# Designing a minibinder against a DinB family protein

The site on this DinB family protein from Chloroflexota poses a problem of mixed chemistry. Its methionines, leucines and prolines lie among histidines, glutamines and charged residues, so a binder has to cover oily surface while accommodating polar groups that would otherwise face water. Every structure and binding effect described here comes from computation, not measurement.

Target sequence: MDSFFQAFYDQLAQIHSAMIQAIDGLPQEALDWEPGPGMNSCAVLVVHTAGAERYLIGEIIGQDPAQRDRDAEFRTRGLDAAALRQRLDEVLAHSRGVLEGLTRDDLDRPCPSPRHRRTFTVASALLHSLDHAATHLGHIQMARQLWEQRQADAG

Starting binder, 76 residues: DDDDDERERRVAKILTRIFGRTEINRRNEKIAVKLLKEYFDDDKTEELIKAYENNPDPVEFWLELYQFLQKITIDD

Co-folded model of the target and the binder:
Amino acid sequence: MDSFFQAFYDQLAQIHSAMIQAIDGLPQEALDWEPGPGMNSCAVLVVHTAGAERYLIGEIIGQDPAQRDRDAEFRTRGLDAAALRQRLDEVLAHSRGVLEGLTRDDLDRPCPSPRHRRTFTVASALLHSLDHAATHLGHIQMARQLWEQRQADAG
Amino acid sequence: DDDDDERERRVAKILTRIFGRTEINRRNEKIAVKLLKEYFDDDKTEELIKAYENNPDPVEFWLELYQFLQKITIDD
Repeated sequence: MDSFFQAFYDQLAQIHSAMIQAIDGLPQEALDWEPGPGMNSCAVLVVHTAGAERYLIGEIIGQDPAQRDRDAEFRTRGLDAAALRQRLDEVLAHSRGVLEGLTRDDLDRPCPSPRHRRTFTVASALLHSLDHAATHLGHIQMARQLWEQRQADAG
Repeated sequence: DDDDDERERRVAKILTRIFGRTEINRRNEKIAVKLLKEYFDDDKTEELIKAYENNPDPVEFWLELYQFLQKITIDD
């Protein structure tokens, strides 16, 4: 894999690892806990992050249709930490396969996305995917901290 | 306008990553309020900052801060 795509993969994998660490040890009720009205649980954010990555890297860049049901991601309930980890591991493996097929000549290739109502380049879609995953990592980490504070207060 | 909104979304994404790893306490609550005043239009943060000024509580503030940041960040 070209050093650019290896560096991208390393950053994406680090974000996945941090998400797994943020949910580690949480019971299912914590993973499904909604911090407030209209807020997403950790489990929703993990499944949504995996779905968005599968779409952006897998379908838009890799030309392998995701058959994504985005609305179902936001209805996620009942998955434990191991199931959430499996979702992240599966999408990362798919992303790696796409990255292994890319060369630097691909970076300027147009990638239309009807969902975003824009045309990315491969480069901009990769960066968008990384930014999206990092943002939701922050959300997951904040939600975990709030769960822990509520457990301490209840104790 | 669109340029100001996009700048605020980028700042919100940065703050979300920072506050995800930031201890919830009175000192960091004050820092967060200062950053909100610096980087966001007053009308967007007014209720959050007034709630802080009227009844400081780091855990309740952090919940409202999280709600604010999640709402303003773009979701794919």

The binder meets the target through its first and fourth helices, the loop after helix 1 and its C-terminal tail. Each variant adds two mutations to the parent sequence, meaning the best design so far, so an outcome belongs to the pair.

## R17V and D76H

Binder Arg17, in helix 1, rests on target Ala134. The binder's terminal Asp76 hydrogen-bonds to target His116 and His128, and through its backbone to Arg68, Arg70 and Arg115. The likely effect of R17V with D76H is that binding gets neither stronger nor weaker, and the parent stays.

Both new residues only graze the target. The tail's polar network may be worth less than it appears, as often happens when water competes for exposed bonds.

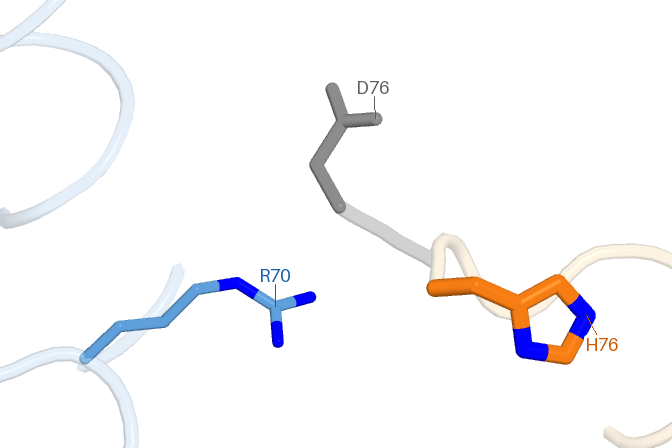
D76H near target Arg70, with the old binder laid onto the new pose, the old side chain gray, the new one orange and the target blue. In every panel, a dashed line is a polar contact in that particular model; the discussion ignores those that don't recur across predictions.

## L65F and L69N

Binder Leu65 and Leu69, a turn apart on helix 4, both press against target Met142. Introducing L65F and L69N sharply decreases predicted affinity.

Phe65 still reaches the methionine, but Asn69 leaves it and only brushes target His139. A polar amide probably covers this oily patch poorly, though the bulkier ring may also cost something.

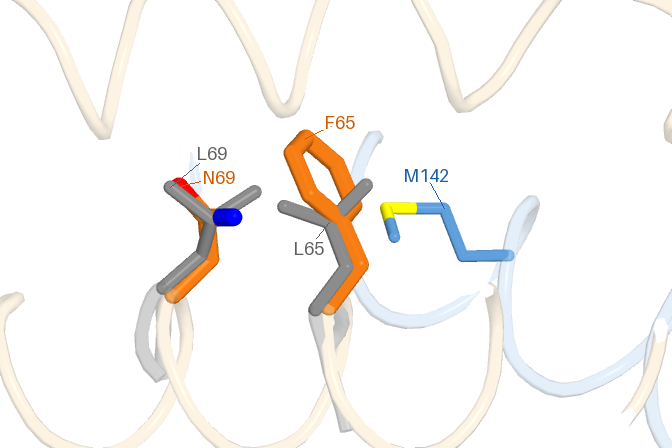
L65F and L69N beside target Met142.

## G20V and L65F

The backbone of binder Gly20, in helix 1, hydrogen-bonds to target Gln145, while Leu65 touches target Met142. These mutations are expected to weaken the complex greatly.

Val20 meets target Gly138 and Gln141, but binder Thr16, Arg17 and Phe19 lose contacts, and Phe65 finds no stable partner. A branched side chain in place of glycine may push helix 1 out of position.

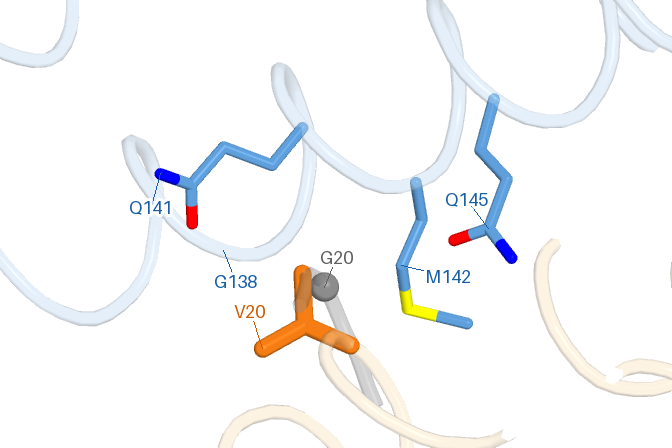
G20V with target Gly138, Gln141, Met142 and Gln145.

## G20N and Q70H

Binder Gly20 bonds to target Gln145, and Gln70, in helix 4, lies against target Met39 and His139. Predicted binding by this variant trails far behind that of the parent sequence.

The model cannot place the binder reliably, so there are no contacts to interpret. Crowding at position 20 is one possible cause.

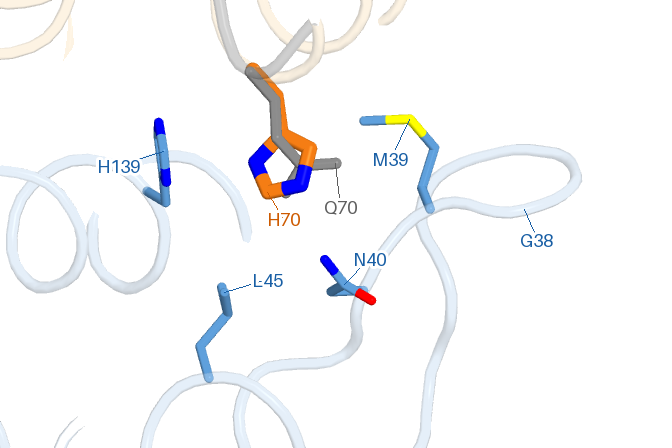
Q70H with target Met39, Asn40 and His139.

## L63F and D75Q

Binder Leu63, in helix 4, touches target Pro35 and Leu146. In the tail, Asp75 hydrogen-bonds to target His48 and forms a salt bridge with target Arg70. The predicted effect is that binding stays about the same, so the parent is kept.

Phe63 retains both partners and adds target Gly36, while Gln75 hardly reaches Arg70. Both positions may be tolerant, or a gain may offset a loss.

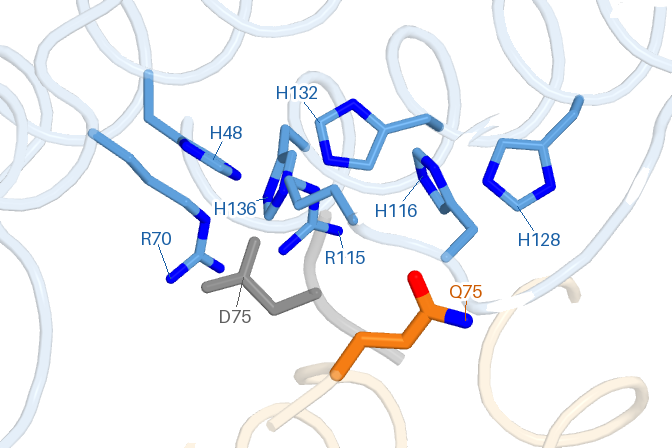
D75Q with target His48, Arg70 and neighboring residues.

## K13E and Q70K

Binder Lys13, in helix 1, forms a salt bridge with target Asp131 and leans on Thr135; binder Gln70 touches target Met39 and His139. Introducing K13E and Q70K greatly lowers computed affinity.

Glu13 loses the bridge, and Lys70 trades His139 for target Asn40 and the Gly38 backbone. Placing an acid near Asp131 is plausibly unfavorable, although the shift at position 70 may contribute.

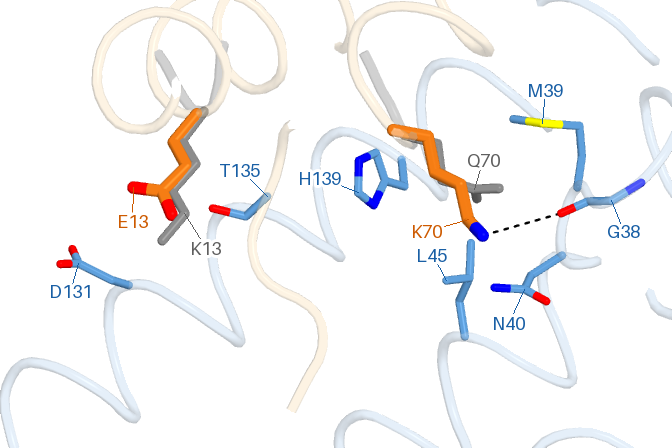
K13E and Q70K with target Gly38, Met39, Asn40, Asp131 and Thr135.

## R17P and V59G

Binder Arg17 contacts target Ala134, and Val59, in helix 4, contacts target Gln149. This pair is expected to weaken the complex.

Pro17 and Gly59 only skim the target, and contacts shift elsewhere. Proline lacks a backbone hydrogen-bond donor and glycine is very flexible, so either could unsettle its helix.

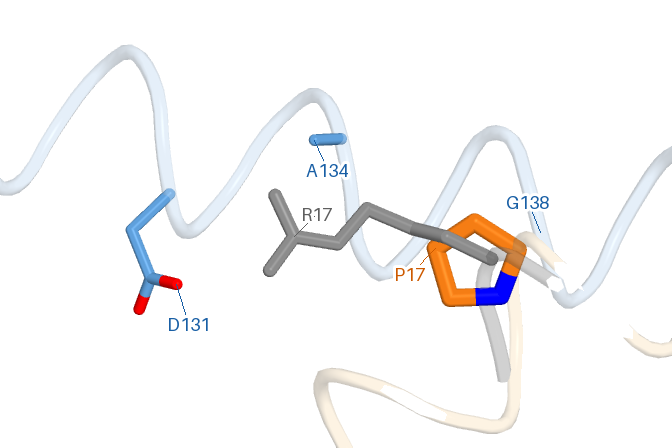
R17P with target Asp131, Ala134 and Gly138.

## K13Y and I24H

Binder Lys13 pairs with target Asp131, and Ile24, in the loop after helix 1, rests on target Gln145. Modelled binding by this variant falls far short of the parent's.

His24 gains hydrogen bonds to target Gln145 and Gln149, but Tyr13 keeps only target Thr135, and binder Leu69 leaves target Met142. The new bonds apparently cannot repay the lost salt bridge and packing.

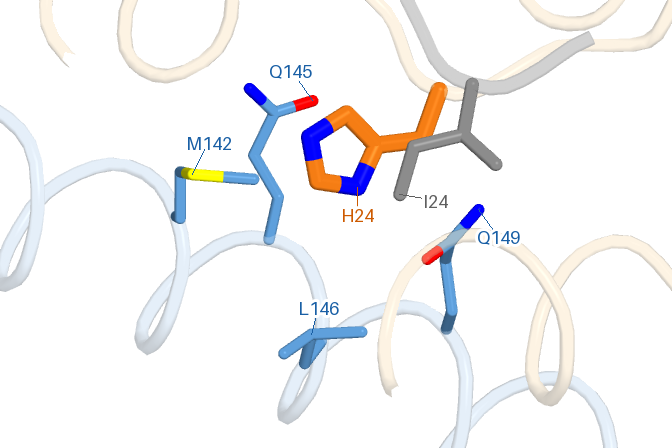
I24H with target Met142, Gln145, Leu146 and Gln149.

## K13R and F19N

In binder helix 1, Lys13 bridges to target Asp131, while Phe19 covers target Met142 and bonds through its backbone to Gln145. The likely effect of these mutations, as computed, is much weaker binding.

Arg13 preserves the bridge, but Asn19 has no lasting contact, and binder Leu15 takes over surface that Thr16 held. Losing the aromatic ring probably lets the helix shift, though arginine is not tested alone.

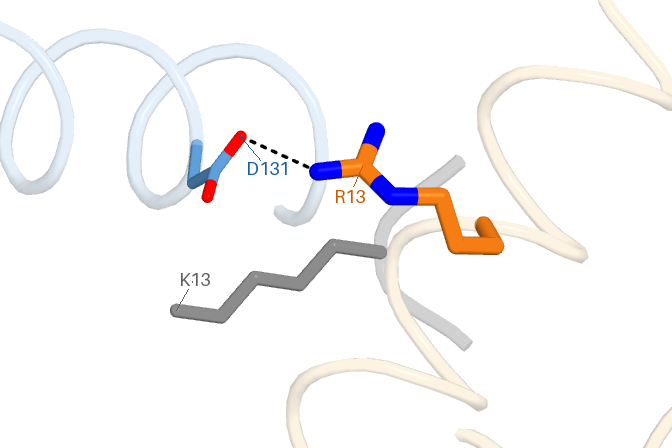
K13R near target Asp131, with the old binder laid onto the new pose.

## D42P and Y66F

Binder Asp42, in helix 3, makes no regular target contact. Tyr66, in helix 4, sits among target Pro35, Met39, His139, Met142, Ala143 and Leu146, hydrogen-bonding to the His139 backbone. Introducing D42P and Y66F decreases predicted affinity.

Phe66 loses that bond and the Met39 contact, while Pro42 stays off the target. The ring may fit less well without its hydroxyl, or proline may strain helix 3.

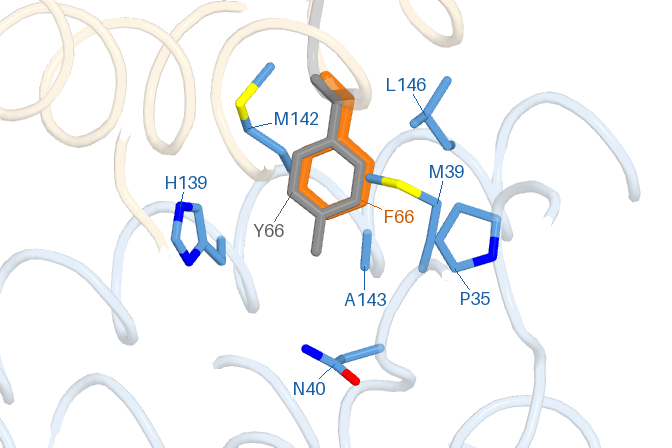
Y66F among target Pro35, Met39, His139, Met142, Ala143 and Leu146.

## Y66N and Q70R

Binder Tyr66 fills that pocket, and Gln70 shares its contacts with target Met39 and His139. Together these mutations are expected to weaken the complex severely.

No dependable bound arrangement emerges. Small, polar asparagine seems ill suited to a largely nonpolar pocket, but the arginine's role is unknown.

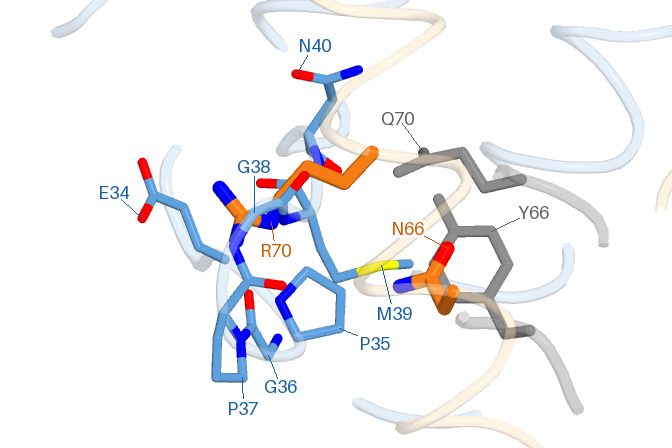
Y66N and Q70R, laid onto the parent's pose, beside target residues Glu34 through Asn40.

## G20R and L69E

Binder Gly20 bonds to target Gln145, and Leu69 lies on target Met142. Predicted binding by this variant lags far behind that of the parent sequence.

The binder's placement is again uncertain. Arginine may not fit where glycine sits, and glutamate would bring a charge against the methionine.

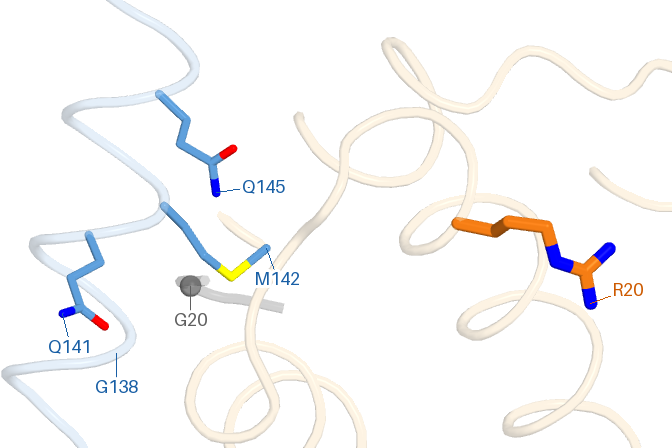
G20R, laid onto the parent's pose, with target Gly138, Gln141, Met142 and Gln145.

## F19Y and L63A

Binder Phe19 covers target Met142, and Leu63 spans target Pro35 and Leu146. The expected effect is that binding gets much weaker.

Tyr19 keeps the old contacts, Ala63 loses Pro35, and binder Asp57 approaches the like-charged target Asp153. Uncovering the proline or burying a hydroxyl could hurt, but the contacts do not fully explain so large a drop.

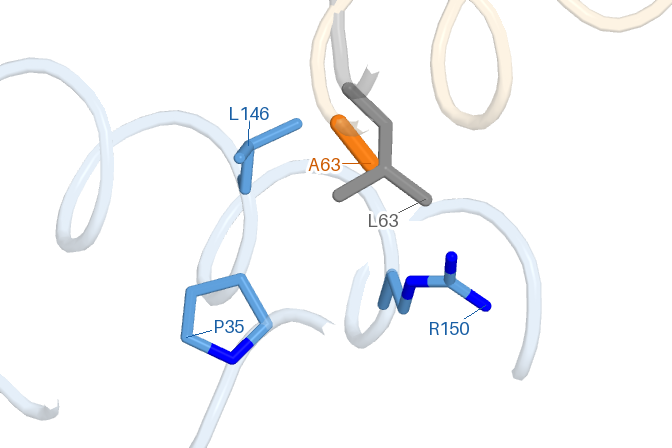
L63A with target Pro35, Leu146 and Arg150.

## L63Q and Y66R

Binder Leu63 and Tyr66 both touch target Pro35 and Leu146, with the tyrosine extending through the pocket. Introducing L63Q and Y66R greatly reduces modelled affinity.

Gln63 keeps its partners and bonds to the Pro35 backbone. Arg66 bonds to the backbones of target Asn40 and His139 but abandons Pro35, Ala143 and Leu146, while binder Leu65 and Leu69 leave target Met142. A charge in this pocket probably disrupts the surrounding packing.

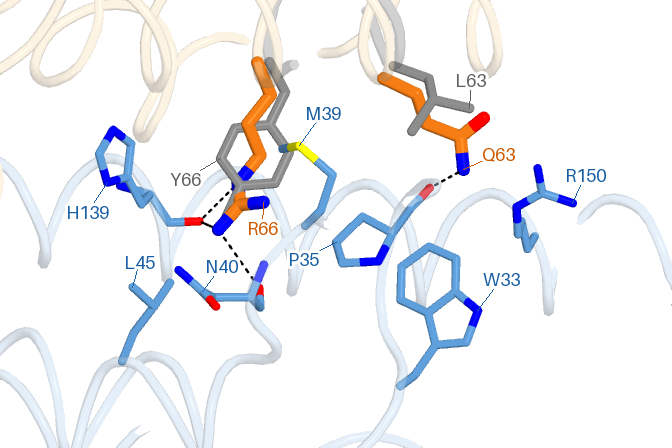
L63Q and Y66R with target Pro35, Met39, Asn40 and His139.

## Y66L and D76V

Binder Tyr66 occupies the pocket and bonds to target His139, while Asp76 engages the target's arginines and histidines. These mutations are expected to strengthen the complex, and the variant becomes the parent sequence.

Leu66 touches all the same pocket residues without the hydrogen bond, binder Ile24 gains target Leu146, and Val76 only grazes target Arg70. Leucine may fit well because, unlike phenylalanine, it still reaches Met39. The valine could also contribute.

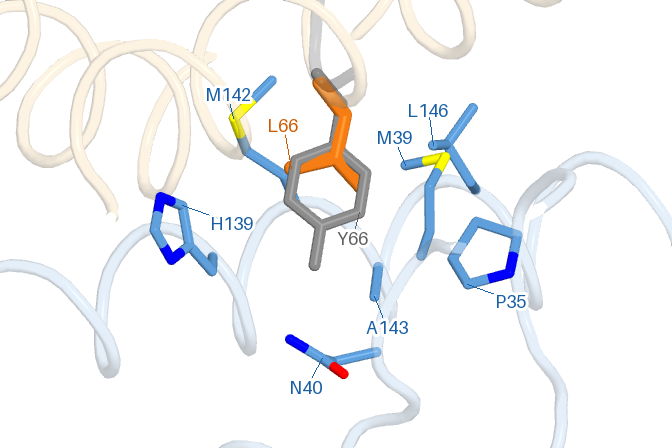
Y66L among target Pro35, Met39, His139, Met142, Ala143 and Leu146.

## T16S and L63T

In the new parent, binder Thr16 in helix 1 lies against target Gly138 and His139, and Leu63 against target Pro35 and Leu146. Predicted binding by this variant surpasses that of the parent sequence, and both mutations are kept.

Ser16 hydrogen-bonds to His139, which loses its bond to binder Thr73. Thr63 holds on to Pro35 and bonds to target Arg150. These small hydroxyl side chains may succeed because each finds a polar partner, despite some lost packing on Leu146.

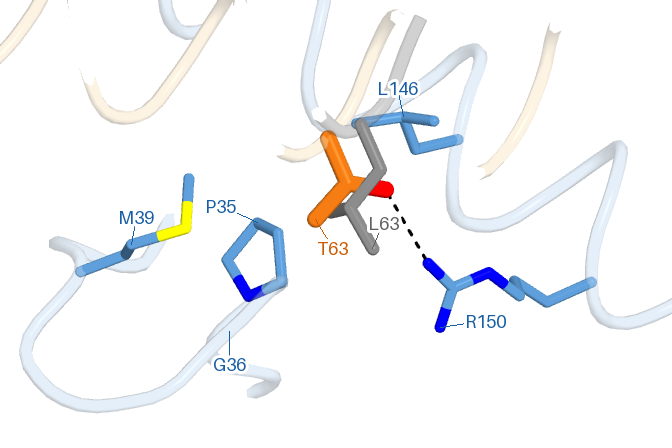
L63T with target Pro35, Leu146 and Arg150.

## The design with T16S, L63T, Y66L and D76V

The best design overall has a confidently modelled interface and is predicted to bind better than the start.

Final sequence: DDDDDERERRVAKILSRIFGRTEINRRNEKIAVKLLKEYFDDDKTEELIKAYENNPDPVEFWTELLQFLQKITIDV

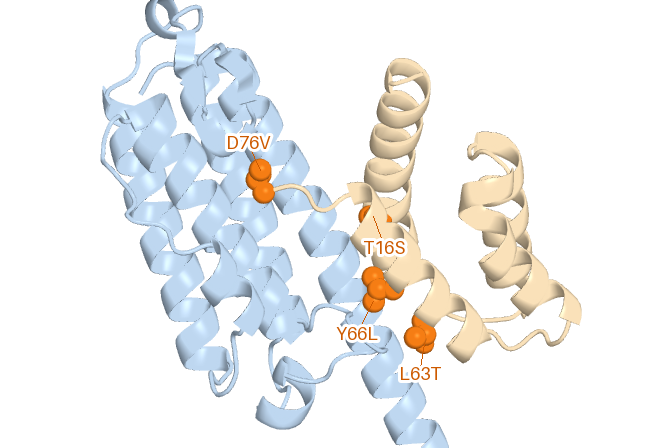
The final complex, with the target pale blue, the binder pale orange and the side chains that differ from the start as orange spheres.

## What this target wants from a binder

The predictions favor a nonpolar core, with binder Phe19, Leu65, Leu66 and Leu69 surrounding target Met142. Leucine suits position 66, where it reaches target Pro35, Met39 and Ala143 as well. Around that core they favor Lys13 opposite target Asp131, glycine at position 20, Ser16 bonded to target His139, and Thr63 touching target Pro35 while bonding to Arg150. The binder's tail aspartates each appear replaceable.

They disfavor amides or charges in the core, side chains added at position 20, loss of the positive charge at 13, phenylalanine at 65, and new prolines or glycines within helices. Because the mutations come in pairs, each of these preferences remains an inference.